The target is a glyoxalase/fosfomycin resistance/dioxygenase domain-containing protein from Betaproteobacteria: MPQISPYLSFDGDCAEAMRFYERVLGGKLVALMTYGEGPPELQATVPVAFHGRVLHACLDLDGQTLMASDTAGEACGGPYEGQKGVSLALTYPTVSDAQRVFQALSEHGKVVMPMQRTFWAETFGMAVDQYGTSWLINGGAMS

The starting binder is a nanobody: DVQLVESGGGLVQPGGSLRLSCAASESIISKFPMAWYRQGPGEQRELVAVILVLGGAIYADSVKGRFTISRDNAKNMVYLLMSNLRPEDTAVYYCNRLNRGPWGQGTQVTVSS

Predicted structure:
Amino acid sequence: MPQISPYLSFDGDCAEAMRFYERVLGGKLVALMTYGEGPPELQATVPVAFHGRVLHACLDLDGQTLMASDTAGEACGGPYEGQKGVSLALTYPTVSDAQRVFQALSEHGKVVMPMQRTFWAETFGMAVDQYGTSWLINGGAMS
Amino acid sequence: DVQLVESGGGLVQPGGSLRLSCAASESIISKFPMAWYRQGPGEQRELVAVILVLGGAIYADSVKGRFTISRDNAKNMVYLLMSNLRPEDTAVYYCNRLNRGPWGQGTQVTVSS
Repeated sequence: MPQISPYLSFDGDCAEAMRFYERVLGGKLVALMTYGEGPPELQATVPVAFHGRVLHACLDLDGQTLMASDTAGEACGGPYEGQKGVSLALTYPTVSDAQRVFQALSEHGKVVMPMQRTFWAETFGMAVDQYGTSWLINGGAMS
Repeated sequence: DVQLVESGGGLVQPGGSLRLSCAASESIISKFPMAWYRQGPGEQRELVAVILVLGGAIYADSVKGRFTISRDNAKNMVYLLMSNLRPEDTAVYYCNRLNRGPWGQGTQVTVSS
């Protein structure tokens, strides 16, 4: 059975975004490495200007992983165009945790749908955070 | 911190093969780029191979075409298959998270000359 993990791309702010997700979602940021922190052979795969970019980051959420990197820009076949057509869904057993996380993710971002009752959840909302990641937040189960 | 234990070294004739193994104390192999390094007598530790999280591999020029790095995420293991060994490959071999965290004891590879 294969494993599936979300892998996000950023255009230079991966480190900041992943530390933000660690604060908001919890878990442990088990990897955060730039090209410049790697050996010369790894550094040679990208332009010197990109040595501050993150080659890999991994946030461990109780065995689930959220991974990310910064794009290598033109060296990866074109300009960065943002994250499109994908959302990450979070489901919390409690309304209060869902609302707290939604507030934190939407701060300095965009509320696409404010937290509200639905037929499947006590509360549900949609937001794009300040780093461009799209989130769907569910809280509480409808009985 | 993650502990890494290398094994599979030994004495081998020139032209021979060995497979090195690296066991991690925690489930980290799938989450971090992993590498093999080696240190010969009186030498500094040098990179041998890197395996990226998504599976790409990078090799030092001196081992390209002869060595293959791989991993088994389910067993939490990293491997180095060494073929067509030469006396200059004699070294203590280490696995590591790209020079991050503690180093293991390593495993000695000796290619007789």

Residues are numbered sequentially along each chain. The target site spans strands bearing Tyr7, Val30, Ala31, Met33, Leu55, His56, Cys58, Asp60 and Met67, a helical region bearing Tyr35, Glu37, Glu41, Leu42 and Thr45, and loop residues including Pro39 and Glu74. Nothing here is measured: structures and outcomes alike are a model's predictions. Each design is compared with its parent, the best so far.

What happens with Leu98→Phe and Arg100→Tyr in the binder's CDR3? The design underperforms in silico. In the parent, both residues rest on target Met33, Leu98 also meets Pro39, and Arg100 forms a salt bridge with Glu37. With two aromatic rings there, the binder cannot be placed reliably, so no new contacts explain the loss.

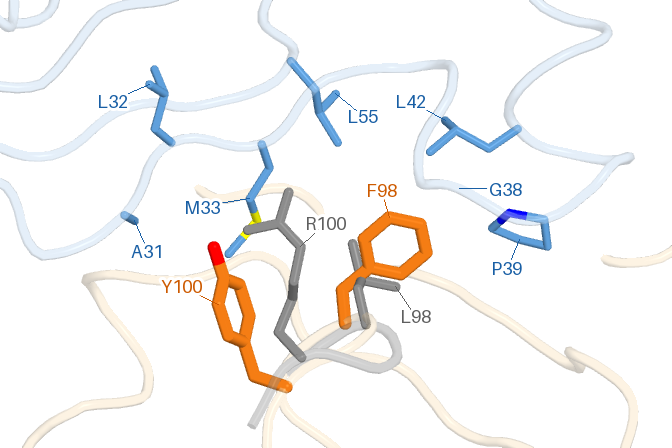
Leu98→Phe and Arg100→Tyr near target Met33 and Pro39, with old side chains gray, new ones orange and target residues blue. Throughout, dashed lines are the polar contacts of just the one model drawn; the discussion ignores those that don't recur across predictions.

How does Leu98→Phe fare alongside Ser30→Leu in CDR1 and Leu54→Ile and Ile58→Leu in CDR2? It underperforms by a wide margin, with no dependable binding geometry. The parent's Leu54 lies against target Tyr7, and its Ile58 against Glu41, Leu42 and Thr45. Phe98, common to both losses, may be too bulky, but it is not isolated.

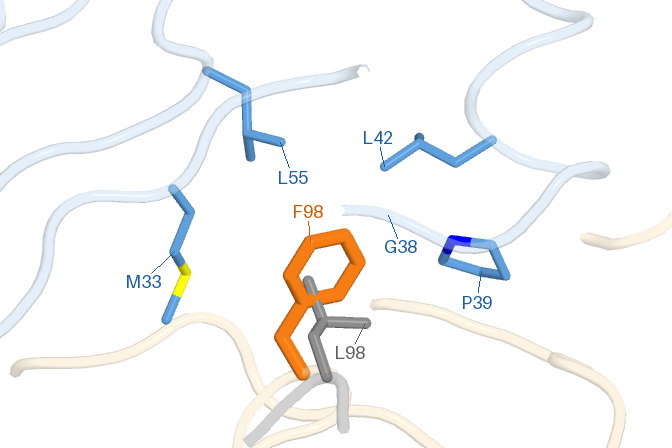
Leu98→Phe beside target Met33, Pro39 and Leu42.

What about Pro33→Phe in CDR1 with Leu98→Ile? This pair underperforms, and its placement is uncertain. Binder Pro33 sits against target His56, where a large ring may not fit, though isoleucine's different branching could also disturb packing on Met33 and Pro39.

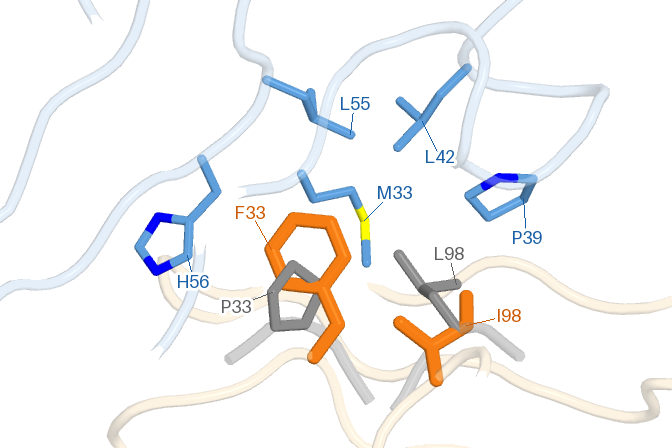
Pro33→Phe and Leu98→Ile near target Met33, Pro39 and His56.

What do Leu52→Lys and Leu54→Ile do in CDR2? Together they outperform the parent in silico and are carried forward. Leu52 only grazes target Leu55, whereas Lys52 settles against it, and Ile54 keeps the contact with target Tyr7. Lysine's long hydrocarbon stem plausibly supplies useful packing, but either change could contribute.

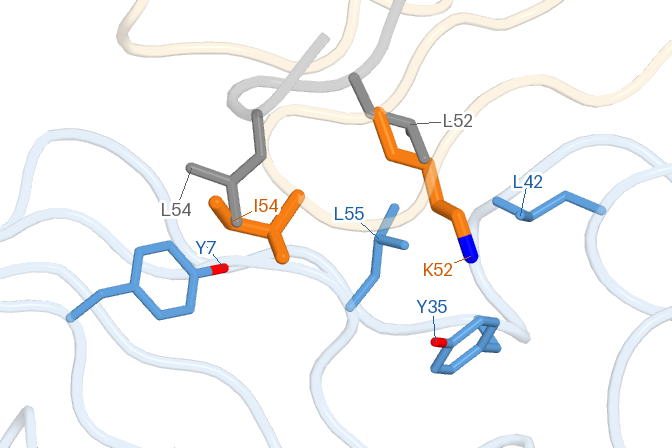
Leu52→Lys and Leu54→Ile with target Tyr7, Tyr35 and Leu55.

Where do Lys31→Arg in CDR1 and Ile58→Leu lead? The design underperforms its new parent. Arg31 retains the backbone hydrogen bond to target His56 and makes a salt bridge with Asp60 that this parent lacks. Leu58, however, loses target Glu41 while keeping Leu42 and Thr45, which may outweigh the added charge pair.

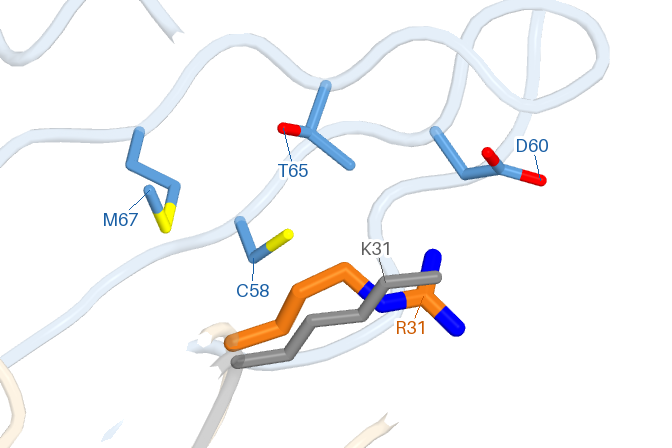
Lys31→Arg near target Cys58, Asp60 and Thr65.

And Lys31→Asn with Ile54→Val? In silico, these underperform badly. Asn31 keeps the backbone bond to target His56 but shifts from Thr65 to Met67. Val54 still meets target Tyr7, while binder Pro33 loses target Met33. Two shorter side chains may fill the interface less well, and neutral asparagine cannot complement the nearby Asp60 with a positive charge.

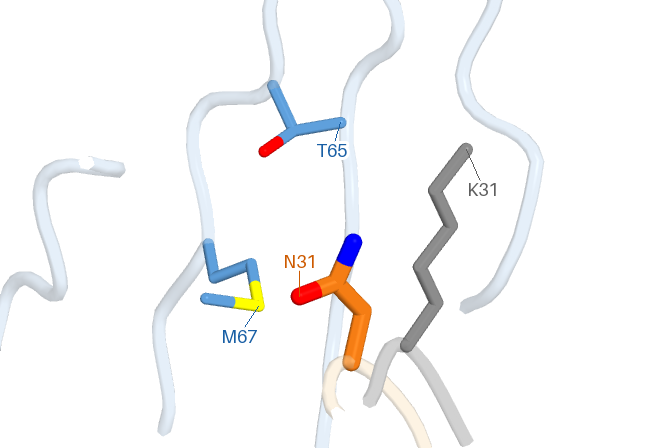
Lys31→Asn beside target Thr65 and Met67.

What follows from Asn99→Leu and Arg100→Gly in CDR3? This design outperforms the parent and replaces it. Gly100 gives up arginine's contact with target Met33 and its salt bridge to Glu37, while Leu99 leans on Glu37 where asparagine has no stable partner. An exposed salt bridge can be worth little, so the new packing or a more flexible loop may repay it.

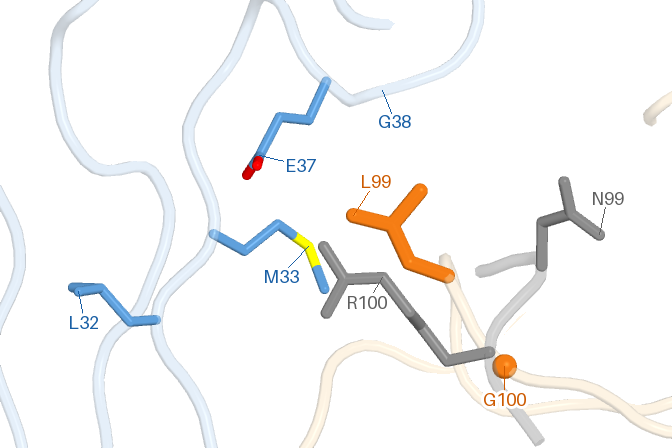
Asn99→Leu and Arg100→Gly near target Met33 and Glu37.

How does Lys31→Arg behave with Gly56→Ile in CDR2? The design roughly matches the parent, which stays. Arg31 repeats the contacts lysine now makes, including the bridge to target Asp60, and Ile56 finds no lasting partner. Elsewhere, gains and losses may cancel: binder Lys52 gains a hydrogen bond to target Tyr35, for instance, while binder Glu46 approaches the like-charged target Glu41.

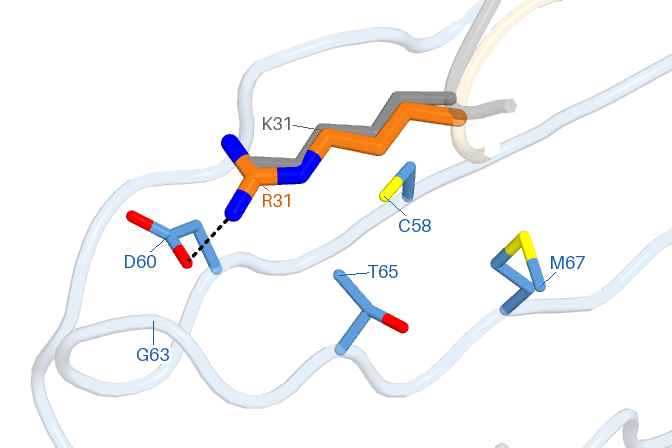
Lys31→Arg among target Cys58, Asp60 and Thr65.

What if Lys31→Arg and Gly56→Ile come with Ile58→Leu and Leu99→Met? The combination outperforms in silico and becomes the parent. Where Leu99 touches only target Glu37, the longer, flexible Met99 also reaches Met33 and Gly38. Arg31 holds target His56 and Asp60, Ile56 brushes target Glu74, and Leu58 keeps only target Thr45, while binder Leu47 picks up Leu42. Methionine is a tempting explanation, but Leu58 also separates this design from the previous one.

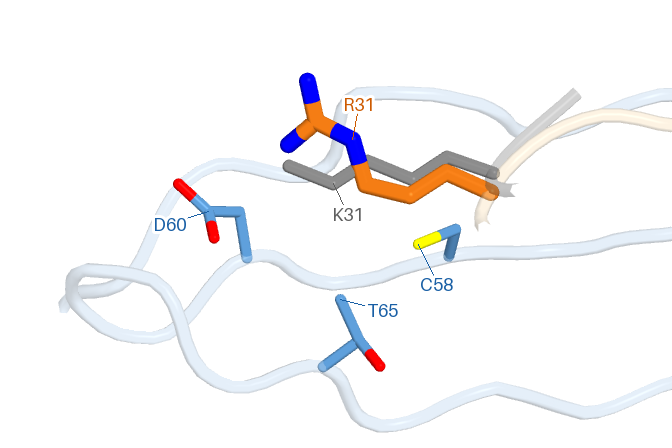
Lys31→Arg with target Cys58, Asp60 and Thr65.

What comes of Lys52→Leu and Ile54→Leu, which restore the starting residues? The design underperforms heavily. In this parent, Lys52 lies along target Leu55, hydrogen bonds to Tyr35 and pairs with Glu74. Leucine can make neither polar interaction and scarcely reaches Leu55. Since Leu54 still meets target Tyr7, losing lysine is the likelier cause.

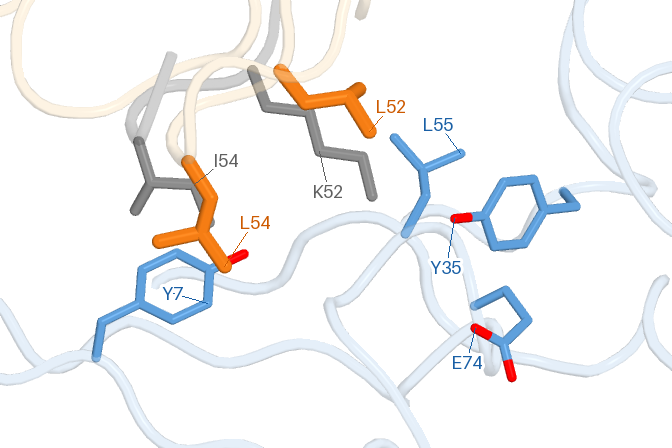
Lys52→Leu and Ile54→Leu near target Tyr7, Tyr35, Leu55 and Glu74.

How does CDR1 respond to Ser30→Gln, Arg31→Tyr, Phe32→Ala and Pro33→Ser? The result greatly underperforms, and no trustworthy complex emerges. The changes remove the charge facing target Asp60, the ring covering Val30 and Ala31, and the proline against Met33, Leu55 and His56. Any of these losses could matter.

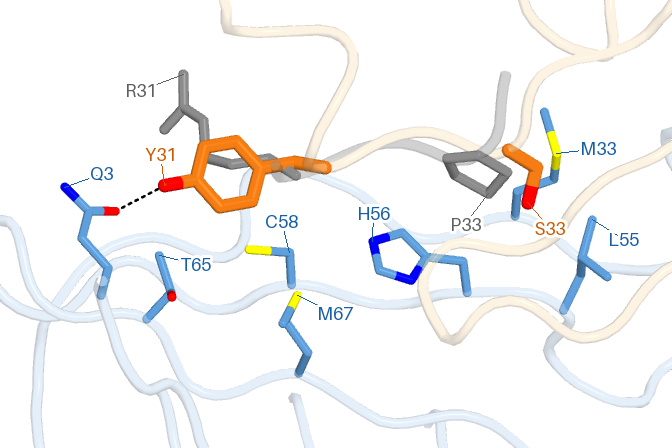
Arg31→Tyr and Pro33→Ser near target Met33, His56 and Cys58.

What is the effect of Ile54→Leu with Leu58→Phe? The parent outperforms this design in silico. The new residues keep their respective target partners, Tyr7 and Thr45, but binder Lys52 comes away from target Leu55. The direct contacts explain little, though altered shapes may shift CDR2.

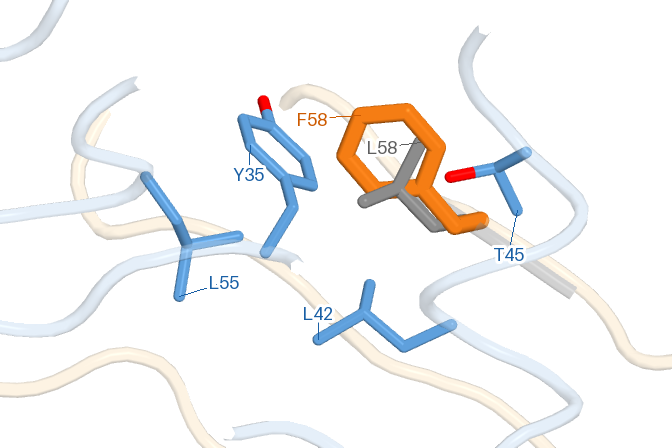
Leu58→Phe beside target Tyr35, Leu42 and Thr45.

What about Phe32→Trp with Val53→Asn in CDR2? The pair underperforms. Trp32 trades target Val30 for Met33, and polar Asn53 keeps target Met67 but loses His56. Binder Lys52 also loses target Tyr35 and Leu55, suggesting that the disturbance spreads along the loop.

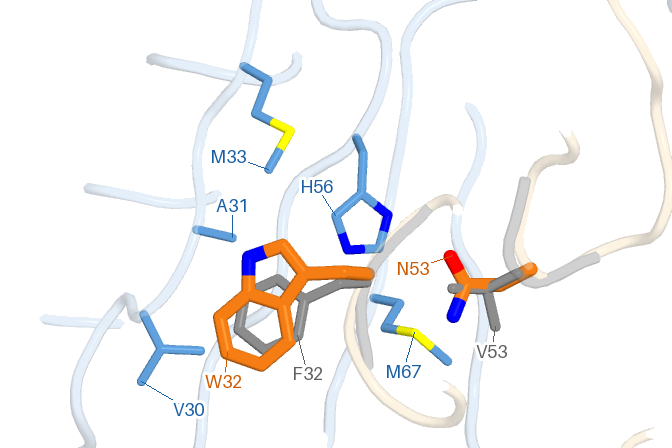
Phe32→Trp and Val53→Asn near target Val30, Met33, His56 and Met67.

And if Phe32→Trp is paired with Val53→Leu? This also underperforms in silico. Leu53 preserves valine's contacts with target His56 and Met67, yet Trp32 again leaves target Val30, and binder Arg31 loses target Cys58. The shared tryptophan looks too large, although it is never tested alone.

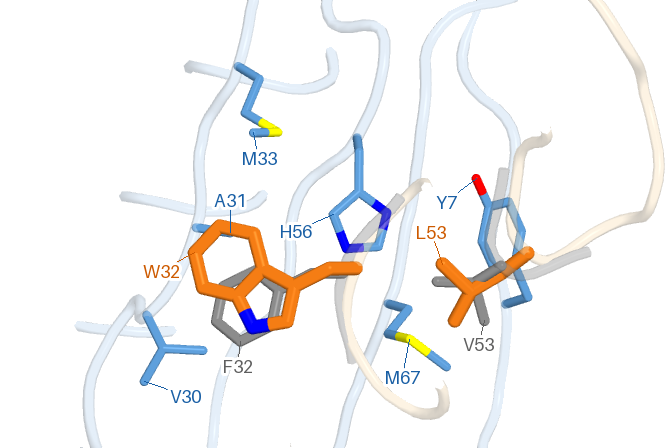
Phe32→Trp and Val53→Leu with target Val30, Ala31, His56 and Met67.

What do Ser30→Gly, Arg31→Gly, Ile54→Ser and Leu98→Gly produce? They underperform by a long way, leaving the binding mode unresolved. The side chains that meet target Asp60, Tyr7, Leu42 and Leu55 are cut back across all three loops, and the glycines probably loosen the backbone too.

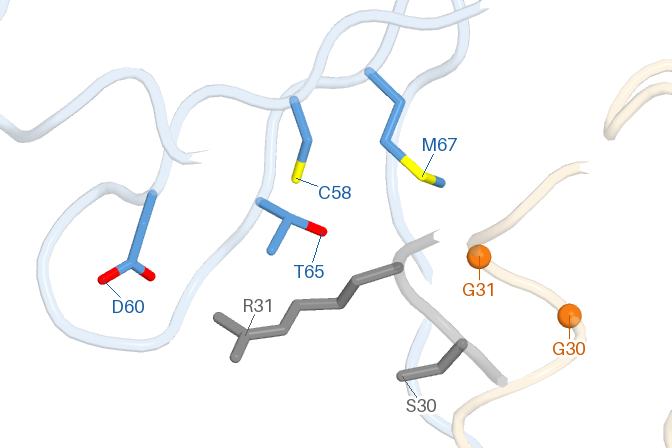
Ser30→Gly and Arg31→Gly near target Cys58, Asp60 and Met67.

How do Glu26→Phe and Phe32→Gln in CDR1 fare with Lys52→Tyr and Met99→Tyr? The design underperforms severely and cannot be placed with confidence. The parent's Glu26 only skims target Gln3, so the cause more likely lies in replacing the ring on target Val30, the charge at Glu74 or the flexible chain along Met33.

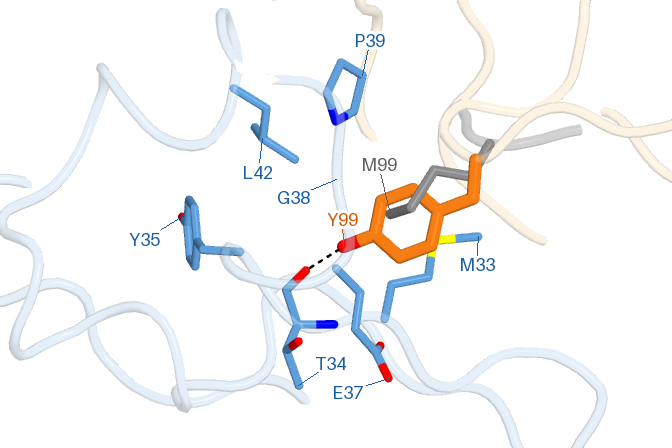
Met99→Tyr beside target Met33, Glu37 and Gly38.

The best design overall carries Lys31→Arg, Leu52→Lys, Leu54→Ile, Gly56→Ile, Ile58→Leu, Asn99→Met and Arg100→Gly. It far outperforms the start in silico, with a confidently predicted interface, and its sequence is: DVQLVESGGGLVQPGGSLRLSCAASESIISRFPMAWYRQGPGEQRELVAVIKVIGIALYADSVKGRFTISRDNAKNMVYLLMSNLRPEDTAVYYCNRLMGGPWGQGTQVTVSS

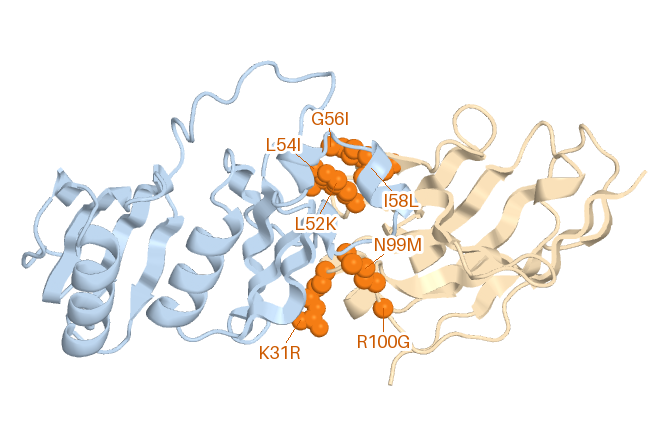
The final complex, with the target pale blue, the binder pale orange and side chains that differ from the start as orange spheres.

So what does this target want? The predictions favor hydrophobic packing flanked by positive charges: arginine or lysine at binder position 31, facing target Asp60, and lysine at 52, serving target Tyr35, Leu55 and Glu74. On the strands, they favor binder Phe32 over Val30 and Ala31, compact Pro33 and Val53 around target His56, and Ile54 against target Tyr7. Toward the helical region, they favor leucines at binder positions 47, 58 and 98, and a flexible nonpolar chain such as methionine at 99, while the salt bridge from position 100 appears dispensable.

The predictions discourage aromatic rings at binder positions 33, 58, 98 and 99, tryptophan at 32, removing the charges at 31 or 52, and replacing the packing residues at 32, 53, 54 or 98 with tiny or polar ones. Because every design combines changes, each of these preferences remains an inference.